Engineer: The target is an AMP-binding protein from Gammaproteobacteria, possibly just one domain of it: MRTSPEAFLARLARHTEERPTRIALEDVQHRLTFAELSGEIESRRRRLHDGGAKRVALALDNGIDWALWDLALLQEGRVSVPVPAFFSDAQRCHLVDAAGLDAWIGPGGEAHG

The starting design is a 65-residue minibinder: MIVGQRDLEDGSAVFAIEKEGDGYYLIVRDGEGVFEKRIRINKEDVDLFIEYVEVKFEQLKRLLQ

This is the structural model for those sequences.
Amino acid sequence: MRTSPEAFLARLARHTEERPTRIALEDVQHRLTFAELSGEIESRRRRLHDGGAKRVALALDNGIDWALWDLALLQEGRVSVPVPAFFSDAQRCHLVDAAGLDAWIGPGGEAHG
Amino acid sequence: MIVGQRDLEDGSAVFAIEKEGDGYYLIVRDGEGVFEKRIRINKEDVDLFIEYVEVKFEQLKRLLQ
């Protein structure tokens, strides 16, 4: 059996406790230690709406920002789908219909569809 | 060099761990090549992020069934 979301998240938490100051994710704009990663994930998890969508499109250009939202959704038992941030409203509506997406997260935060 | 990769059957997303020069990267791209996100990770954390990629692949595979 492959790793479950729960098993991965437990491993990530242990890794964070053992390596809190090691750089976990880095791009040209940001550098996050594992401790900082943990805090950024929790911050986003707390902003997710109650009763929330199970299938969420992440329309984010930045990779670290995408990963933070994806991991927050993973902690809440939700699934994210990466989507180009430049999609028009028509392209977004088509994708929502075709993939059965319940919500959309962009740079301005969560929006229900 | 691709260290590990998973593709969704319908080509909607690709998750990979790649080595380029001295760096290791977590990669998220669509199968049509419209976007790509690259995030640098440490070599010592590759196995951790491979597990992440496997989890994402299984989640998305179930979503698209």

How does it sit on the target?

Analyst: None of these binders has been made or tested, so every structure and binding effect is a prediction. The binder's helix lays L48, Y52 and V55 on a largely hydrophobic target surface that includes F8, L12, L71 and L74. Its fourth strand makes a backbone hydrogen bond from R40 to target E26, while binder I39 and F49 meet target L25. Binder F15 and V28 cover target W66 and P82. Salt bridges join binder D45, E51 and K56 to target R22, R11 and D70, respectively.

Engineer: How does V28L+Y52K+V55H+Q59I alter the interaction?

Analyst: The predicted interaction is greatly diminished, and the variant has no reliable placement. Binder Y52 normally lies against target F8, W66 and L71 and hydrogen-bonds to D70, while binder V55 meets target T3, P5 and L74. Lysine and histidine probably suit that greasy surface poorly, though four simultaneous substitutions leave the cause open.

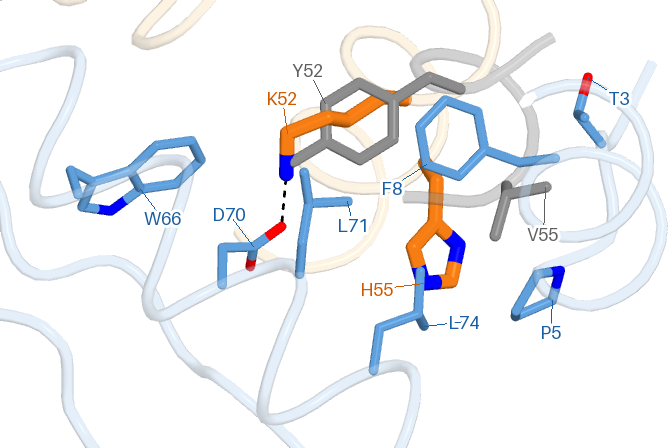
Binder Y52K and V55H near target F8, W66, D70 and L74, with old side chains gray, new ones orange and target residues blue. Throughout, dashed lines are the polar contacts of just the one model drawn; some don't hold up in repeat predictions, and the text doesn't count them.

Engineer: Should F35Y+K37E bind worse than the current lead, still the starting design?

Analyst: No, it should bind about the same, so the lead stays. Binder Y35 touches target F86 in place of P82, V83 and P84. Binder E37 trades the lysine's hydrogen bonds to the target backbone at L60 and D61 for one at G63. These target loops seem to offer comparable alternatives.

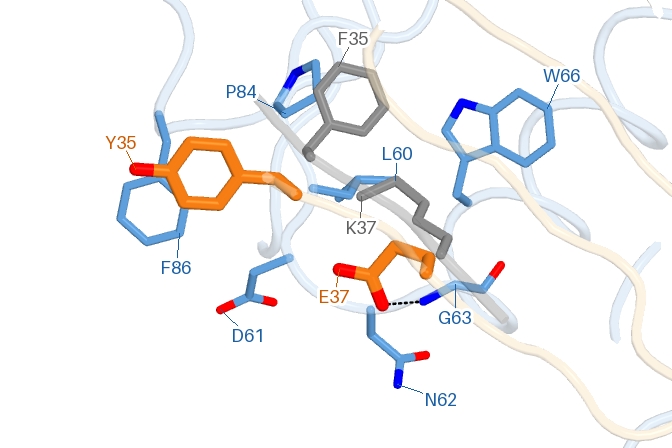
Binder K37E and F35Y beside target L60, D61, G63, P84 and F86.

Engineer: Does F49K lose or gain affinity?

Analyst: It loses a great deal of predicted affinity, and its position on the target becomes uncertain. Binder F49 rests on target L25 in the lead. Lysine likely puts a charge where a hydrophobic group is needed, and it may also disturb the binder's own packing.

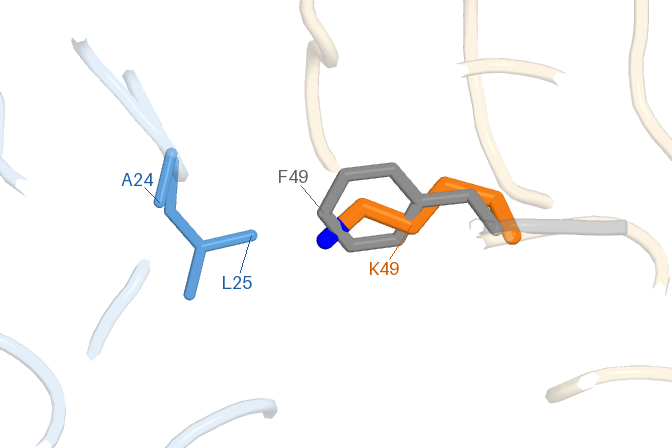
Binder F49K beside target A24 and L25.

Engineer: What does D45K+E51Q do to the interaction?

Analyst: It is predicted to weaken. Binder D45 has a salt bridge to target R22 and a hydrogen bond to H15; lysine loses both and approaches the like charge of target R19. Binder Q51 hydrogen-bonds to target R11 but gives up the salt bridge. This basic patch appears to prefer acidic partners, although the two effects cannot be separated.

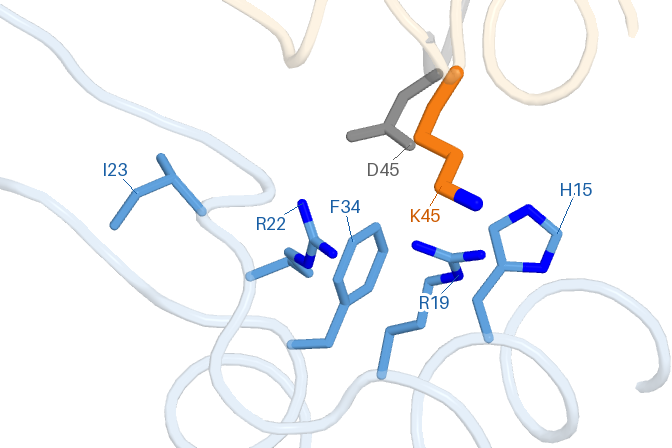
Binder D45K among target H15, R19, R22 and F34.

Engineer: Should F35Y+K37N+R40Y+I41K bind worse than the current lead?

Analyst: Yes, it should bind far worse, with no dependable binding arrangement. These substitutions lie in and around the strand that pairs with target E26. Binder I41 only grazes target A24 and L25, so lysine there might disrupt the binder's own fold. F35Y was tolerated alongside K37E, but no single cause is isolated here.

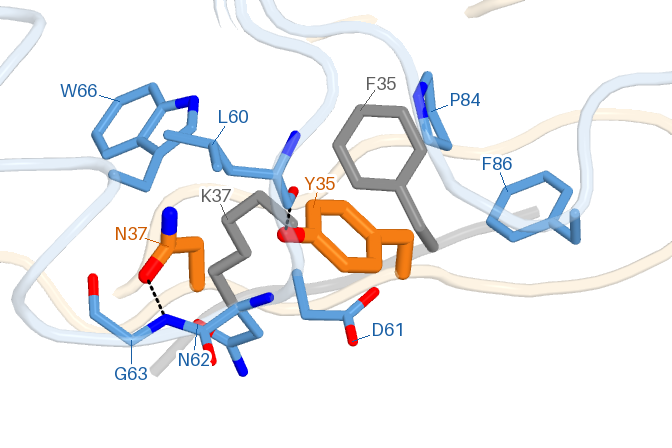
Binder K37N and F35Y near target D61, G63, W66, P84 and F86.

Engineer: Does G4Y lose or gain affinity?

Analyst: It gains predicted affinity and becomes the current lead. Position 4 lies in the binder's first strand, where neither glycine nor tyrosine keeps hold of the target, so the contacts do not explain the gain. Tyrosine favors strands more than glycine does and may steady the sheet.

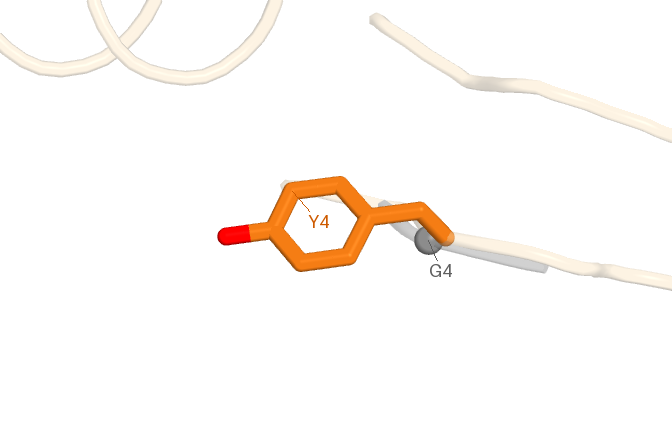
Binder G4Y, with no target residue close enough to draw.

Engineer: How does F15V+K37H+I39N+L63E change the interaction?

Analyst: The predicted interaction is essentially unaltered, and the variant is not kept. Binder V15 no longer reaches target W66, though binder H37 does. Binder N39 leaves target L25 but hydrogen-bonds to the backbone of G63 and I64, and binder E63 adds a salt bridge to target R55. The new polar contacts may offset the lost packing.

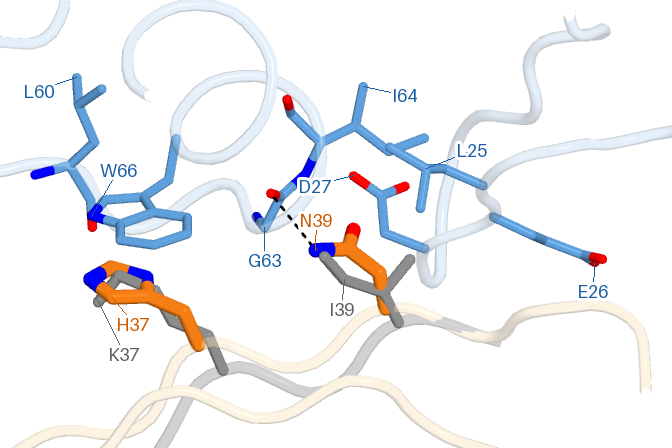
Binder I39N and K37H near target L25, L60, G63, I64 and W66.

Engineer: Is V34H+I39E+F49L+Y52E expected to bind worse than the current lead?

Analyst: Yes, far worse, and no trustworthy pose emerges. In the lead, binder I39 and F49 meet target L25, and binder Y52 meets target F8, L71 and D70. Glutamates would bring charge into both hydrophobic patches, one of them beside an aspartate. That is a plausible cost, but the other substitutions may contribute.

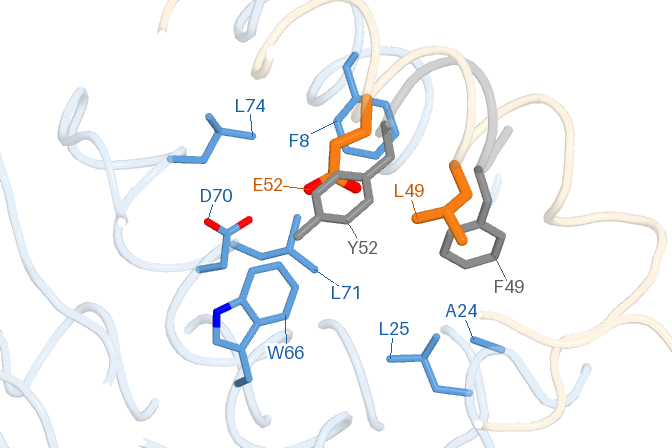
Binder Y52E and F49L, laid onto the earlier design's pose, near target F8, L25, W66 and D70.

Engineer: Does I41W lose or gain affinity?

Analyst: It loses heavily in predicted affinity. The tryptophan presses on target L25, which isoleucine only brushes, and binder R40 gains a salt bridge to target E26. However, binder I39 loses target I64 and binder N42 loses target R22. The bulky ring probably unsettles its neighbors, so added contact need not mean a better fit.

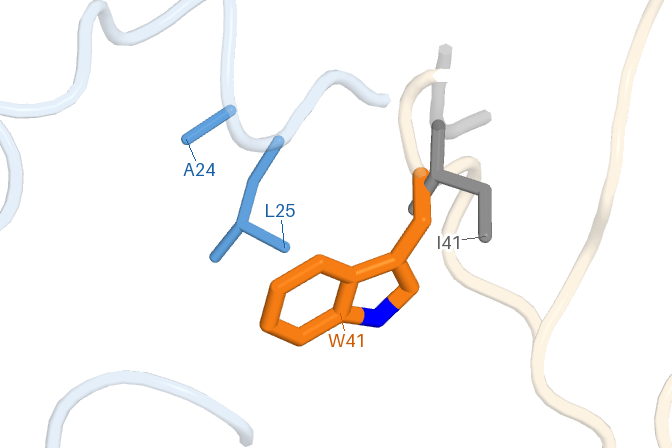
Binder I41W beside target A24 and L25.

Engineer: How does I41W+Q59M alter the interaction?

Analyst: The modelled interaction is much diminished, and the binder shifts. Its W41 now meets target H94, L95 and A98, while its position 59 moves from target V79 to L25 and G63. Binder N42 loses its hydrogen bond to the backbone of target I23. This again suggests that the original arrangement accommodates tryptophan poorly.

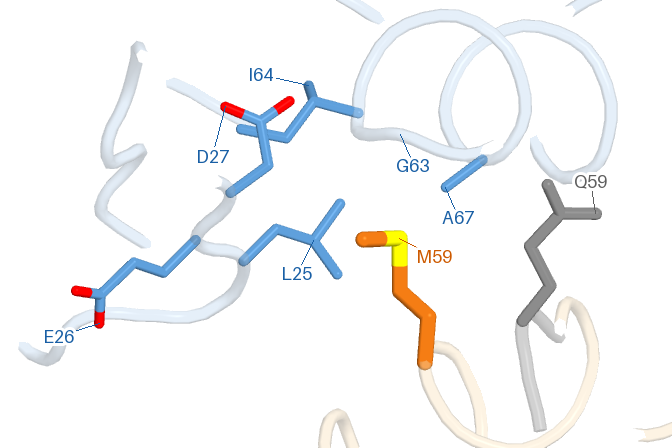
Binder Q59M near target L25, G63 and I64, with the old binder laid onto the new pose.

Engineer: Should A13L+R40K bind worse than the current lead?

Analyst: No, it should bind better, and both substitutions join G4Y in the lead. Binder L13 settles against target P82, which alanine hardly reaches. Binder K40 preserves the backbone pairing with target E26, though binder K56 loses a hydrogen bond to target S80. Better coverage of the proline is a plausible reason, but neither substitution is seen alone.

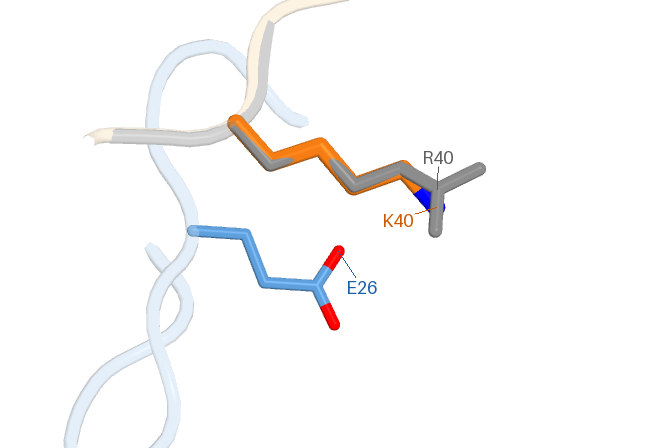
Binder R40K beside target E26.

Engineer: Does E36I+I39L lose or gain affinity?

Analyst: It loses predicted affinity. Binder I36 picks up target P84, and binder L39 adds target D27 and W66 to that position's contacts. Meanwhile binder F15, V28 and V34 lose target W66, P82 and F86, respectively. Gains along the fourth strand seem to come at the expense of the rest of the sheet.

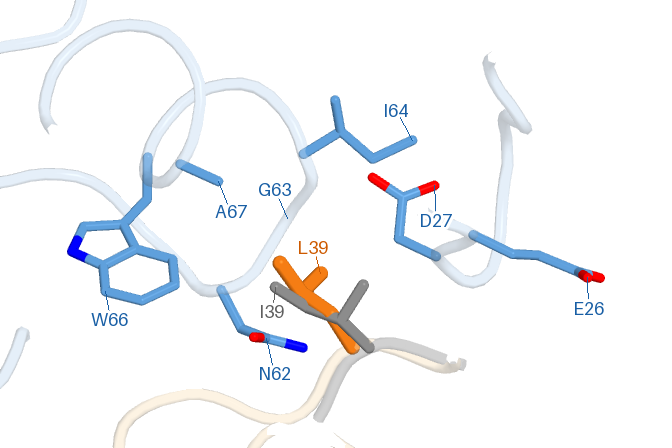
Binder I39L among target D27, G63, I64 and W66.

Engineer: What does L13R+L48A+E51R+Y52W do to the interaction?

Analyst: It sharply weakens the predicted interaction, and the binder docks differently. Binder L48 normally nestles among target F8, R11, L12, H15 and F34, but the alanine ends up at target F86. Binder W52 moves to target P82, V83 and P84, and binder R13 pairs with target D70. Removing the leucine and reversing the charge that faces target R11 could both undermine the helix's original seat.

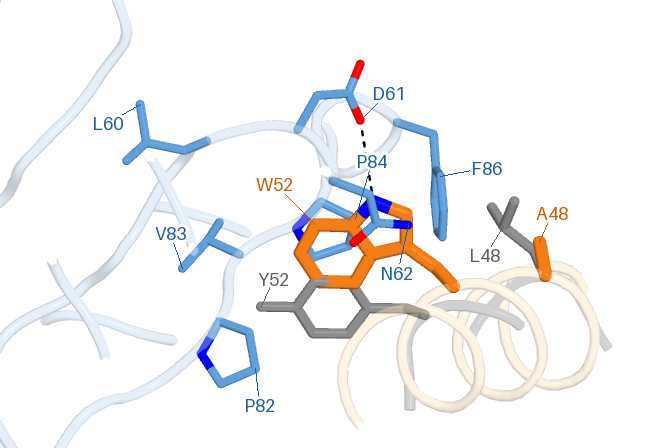
Binder Y52W and L48A near target D61, P82, P84 and F86, with the old binder laid onto the new pose.

Engineer: Should F49W bind worse than the current lead?

Analyst: No, it should bind about equally, so F49 stays. Tryptophan keeps target L25 and reaches target L37, but binder F15 loses target W66 and binder N42 loses its hydrogen bond to target I23. Taken with F49K, this suggests the position tolerates extra aromatic bulk much better than a positive charge.

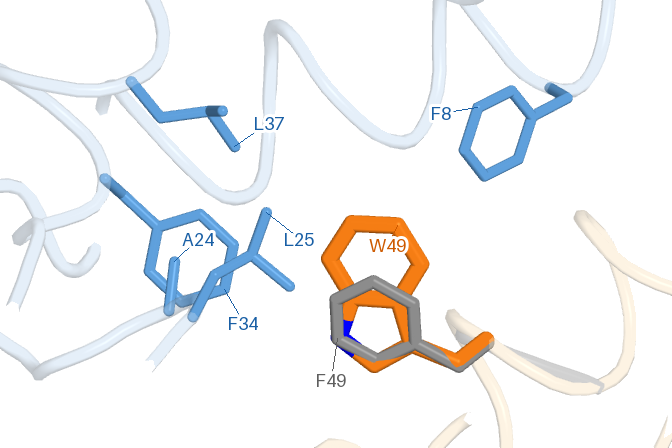
Binder F49W near target L25, F34 and L37.

Engineer: Does E36I alone lose or gain affinity?

Analyst: It loses computed affinity. Neither side chain has a lasting target contact here, yet binder F15 comes off target W66 and binder V28 comes off target P82. The same losses appear with E36I+I39L, suggesting an indirect effect on how this lead's sheet sits.

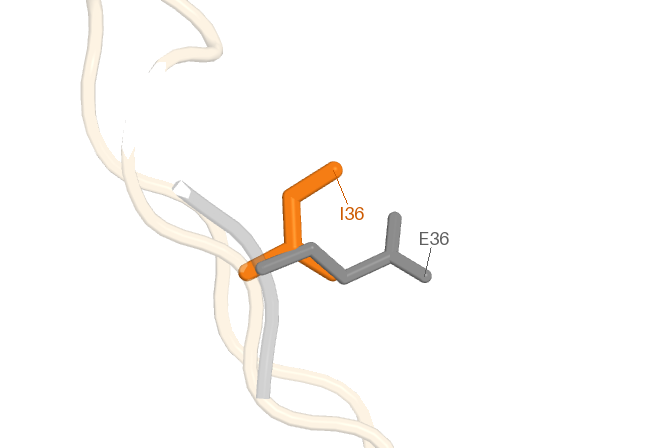
Binder E36I, with no target residue near enough to show.

Engineer: How does V28I+E36I+K37L+D47E alter the interaction?

Analyst: The predicted interaction is enhanced, and all four substitutions enter the current lead. Binder I28 and I36 both lie against target W66 and P82, and binder L37 also meets W66, while binder F15 and F35 give up contacts in that area. Binder R38 gains a backbone hydrogen bond to target N62, and binder E47 only skims target R11, as the aspartate does. Since E36I alone is unfavorable, its effect apparently depends on its companions, perhaps because they form a hydrophobic surface together.

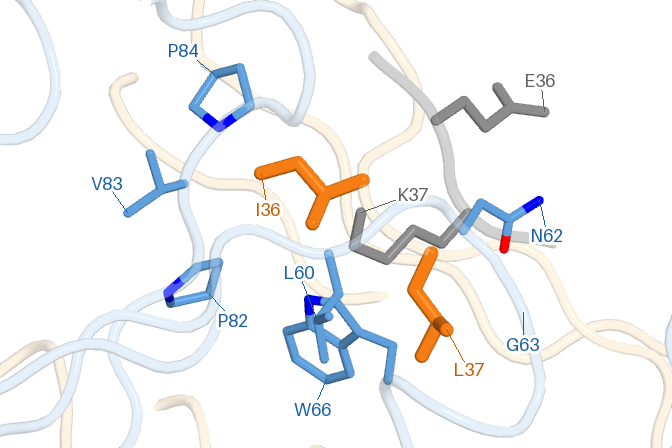
Binder K37L and E36I near target N62, W66 and P82.

Engineer: Should I36F+K40L+N42E+L60V bind worse than the current lead?

Analyst: Yes, it should bind worse. Binder F36 leaves target W66 and extends toward P84, F86 and F87. Binder E42 loses the hydrogen bond to target I23, and the shorter binder V60 loses target V81 and P82. Any of these could matter. Binder L40 keeps the pairing with target E26, as befits a bond made by backbone atoms.

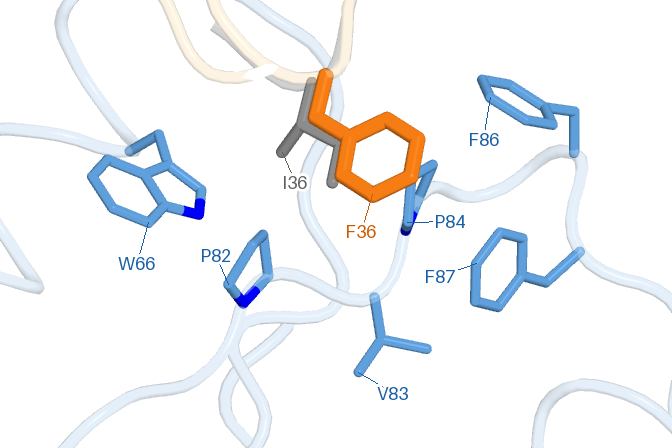
Binder I36F near target W66, P82, P84, F86 and F87.

Engineer: Does E51D+K56R lose or gain affinity?

Analyst: Neither gain nor loss is predicted, so the lead is unchanged. Binder D51 retains the salt bridge to target R11, and binder R56 retains both the bridge to target D70 and a hydrogen bond to S80. Charge seems to matter more here than exact length.

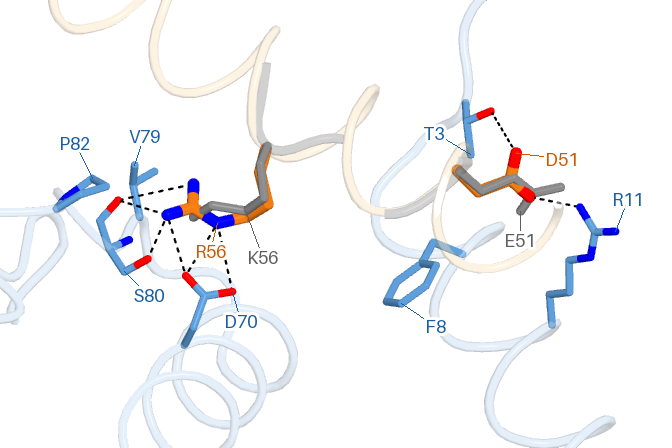
Binder K56R and E51D near target T3, R11, D70 and S80.

Engineer: Which design is best overall?

Analyst: The one carrying G4Y+A13L+V28I+E36I+K37L+R40K+D47E, which has a confidently modelled interface and is predicted to bind far better than the start: MIVYQRDLEDGSLVFAIEKEGDGYYLIIRDGEGVFILRIKINKEDVELFIEYVEVKFEQLKRLLQ

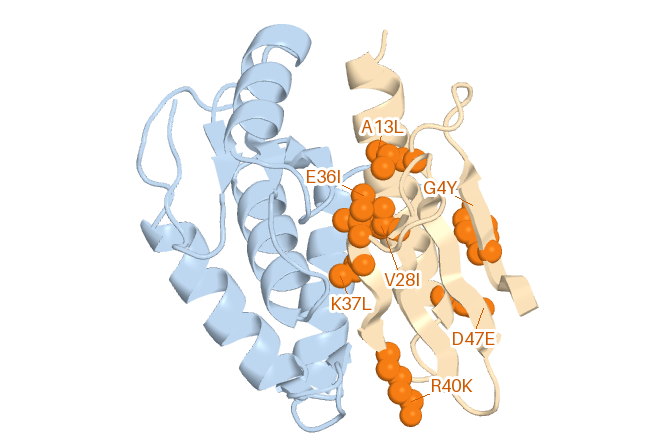
The final complex, with the target pale blue, the binder pale orange and side chains that differ from the start as orange spheres.

Engineer: What does this target want from a binder?

Analyst: The predictions favor a helix with leucine at 48 and tyrosine at 52 against target F8, and an aromatic residue at 49 against target L25. They favor acids at binder 45 and 51 for target R22 and R11, and a base at binder 56 for target D70. Binder 40 pairs with target E26 through its backbone. Over target W66 and P82, they favor aliphatic side chains at binder 13, 28, 36, 37 and 60, though that evidence comes from combined substitutions. Away from the interface, they prefer tyrosine to glycine at binder 4.

On the binder, they argue against lysine at 49, tryptophan at 41 and isoleucine at 36 on its own. They also disfavor combinations that put a charge at 52, shrink 48 or remove the acids facing the target's arginines.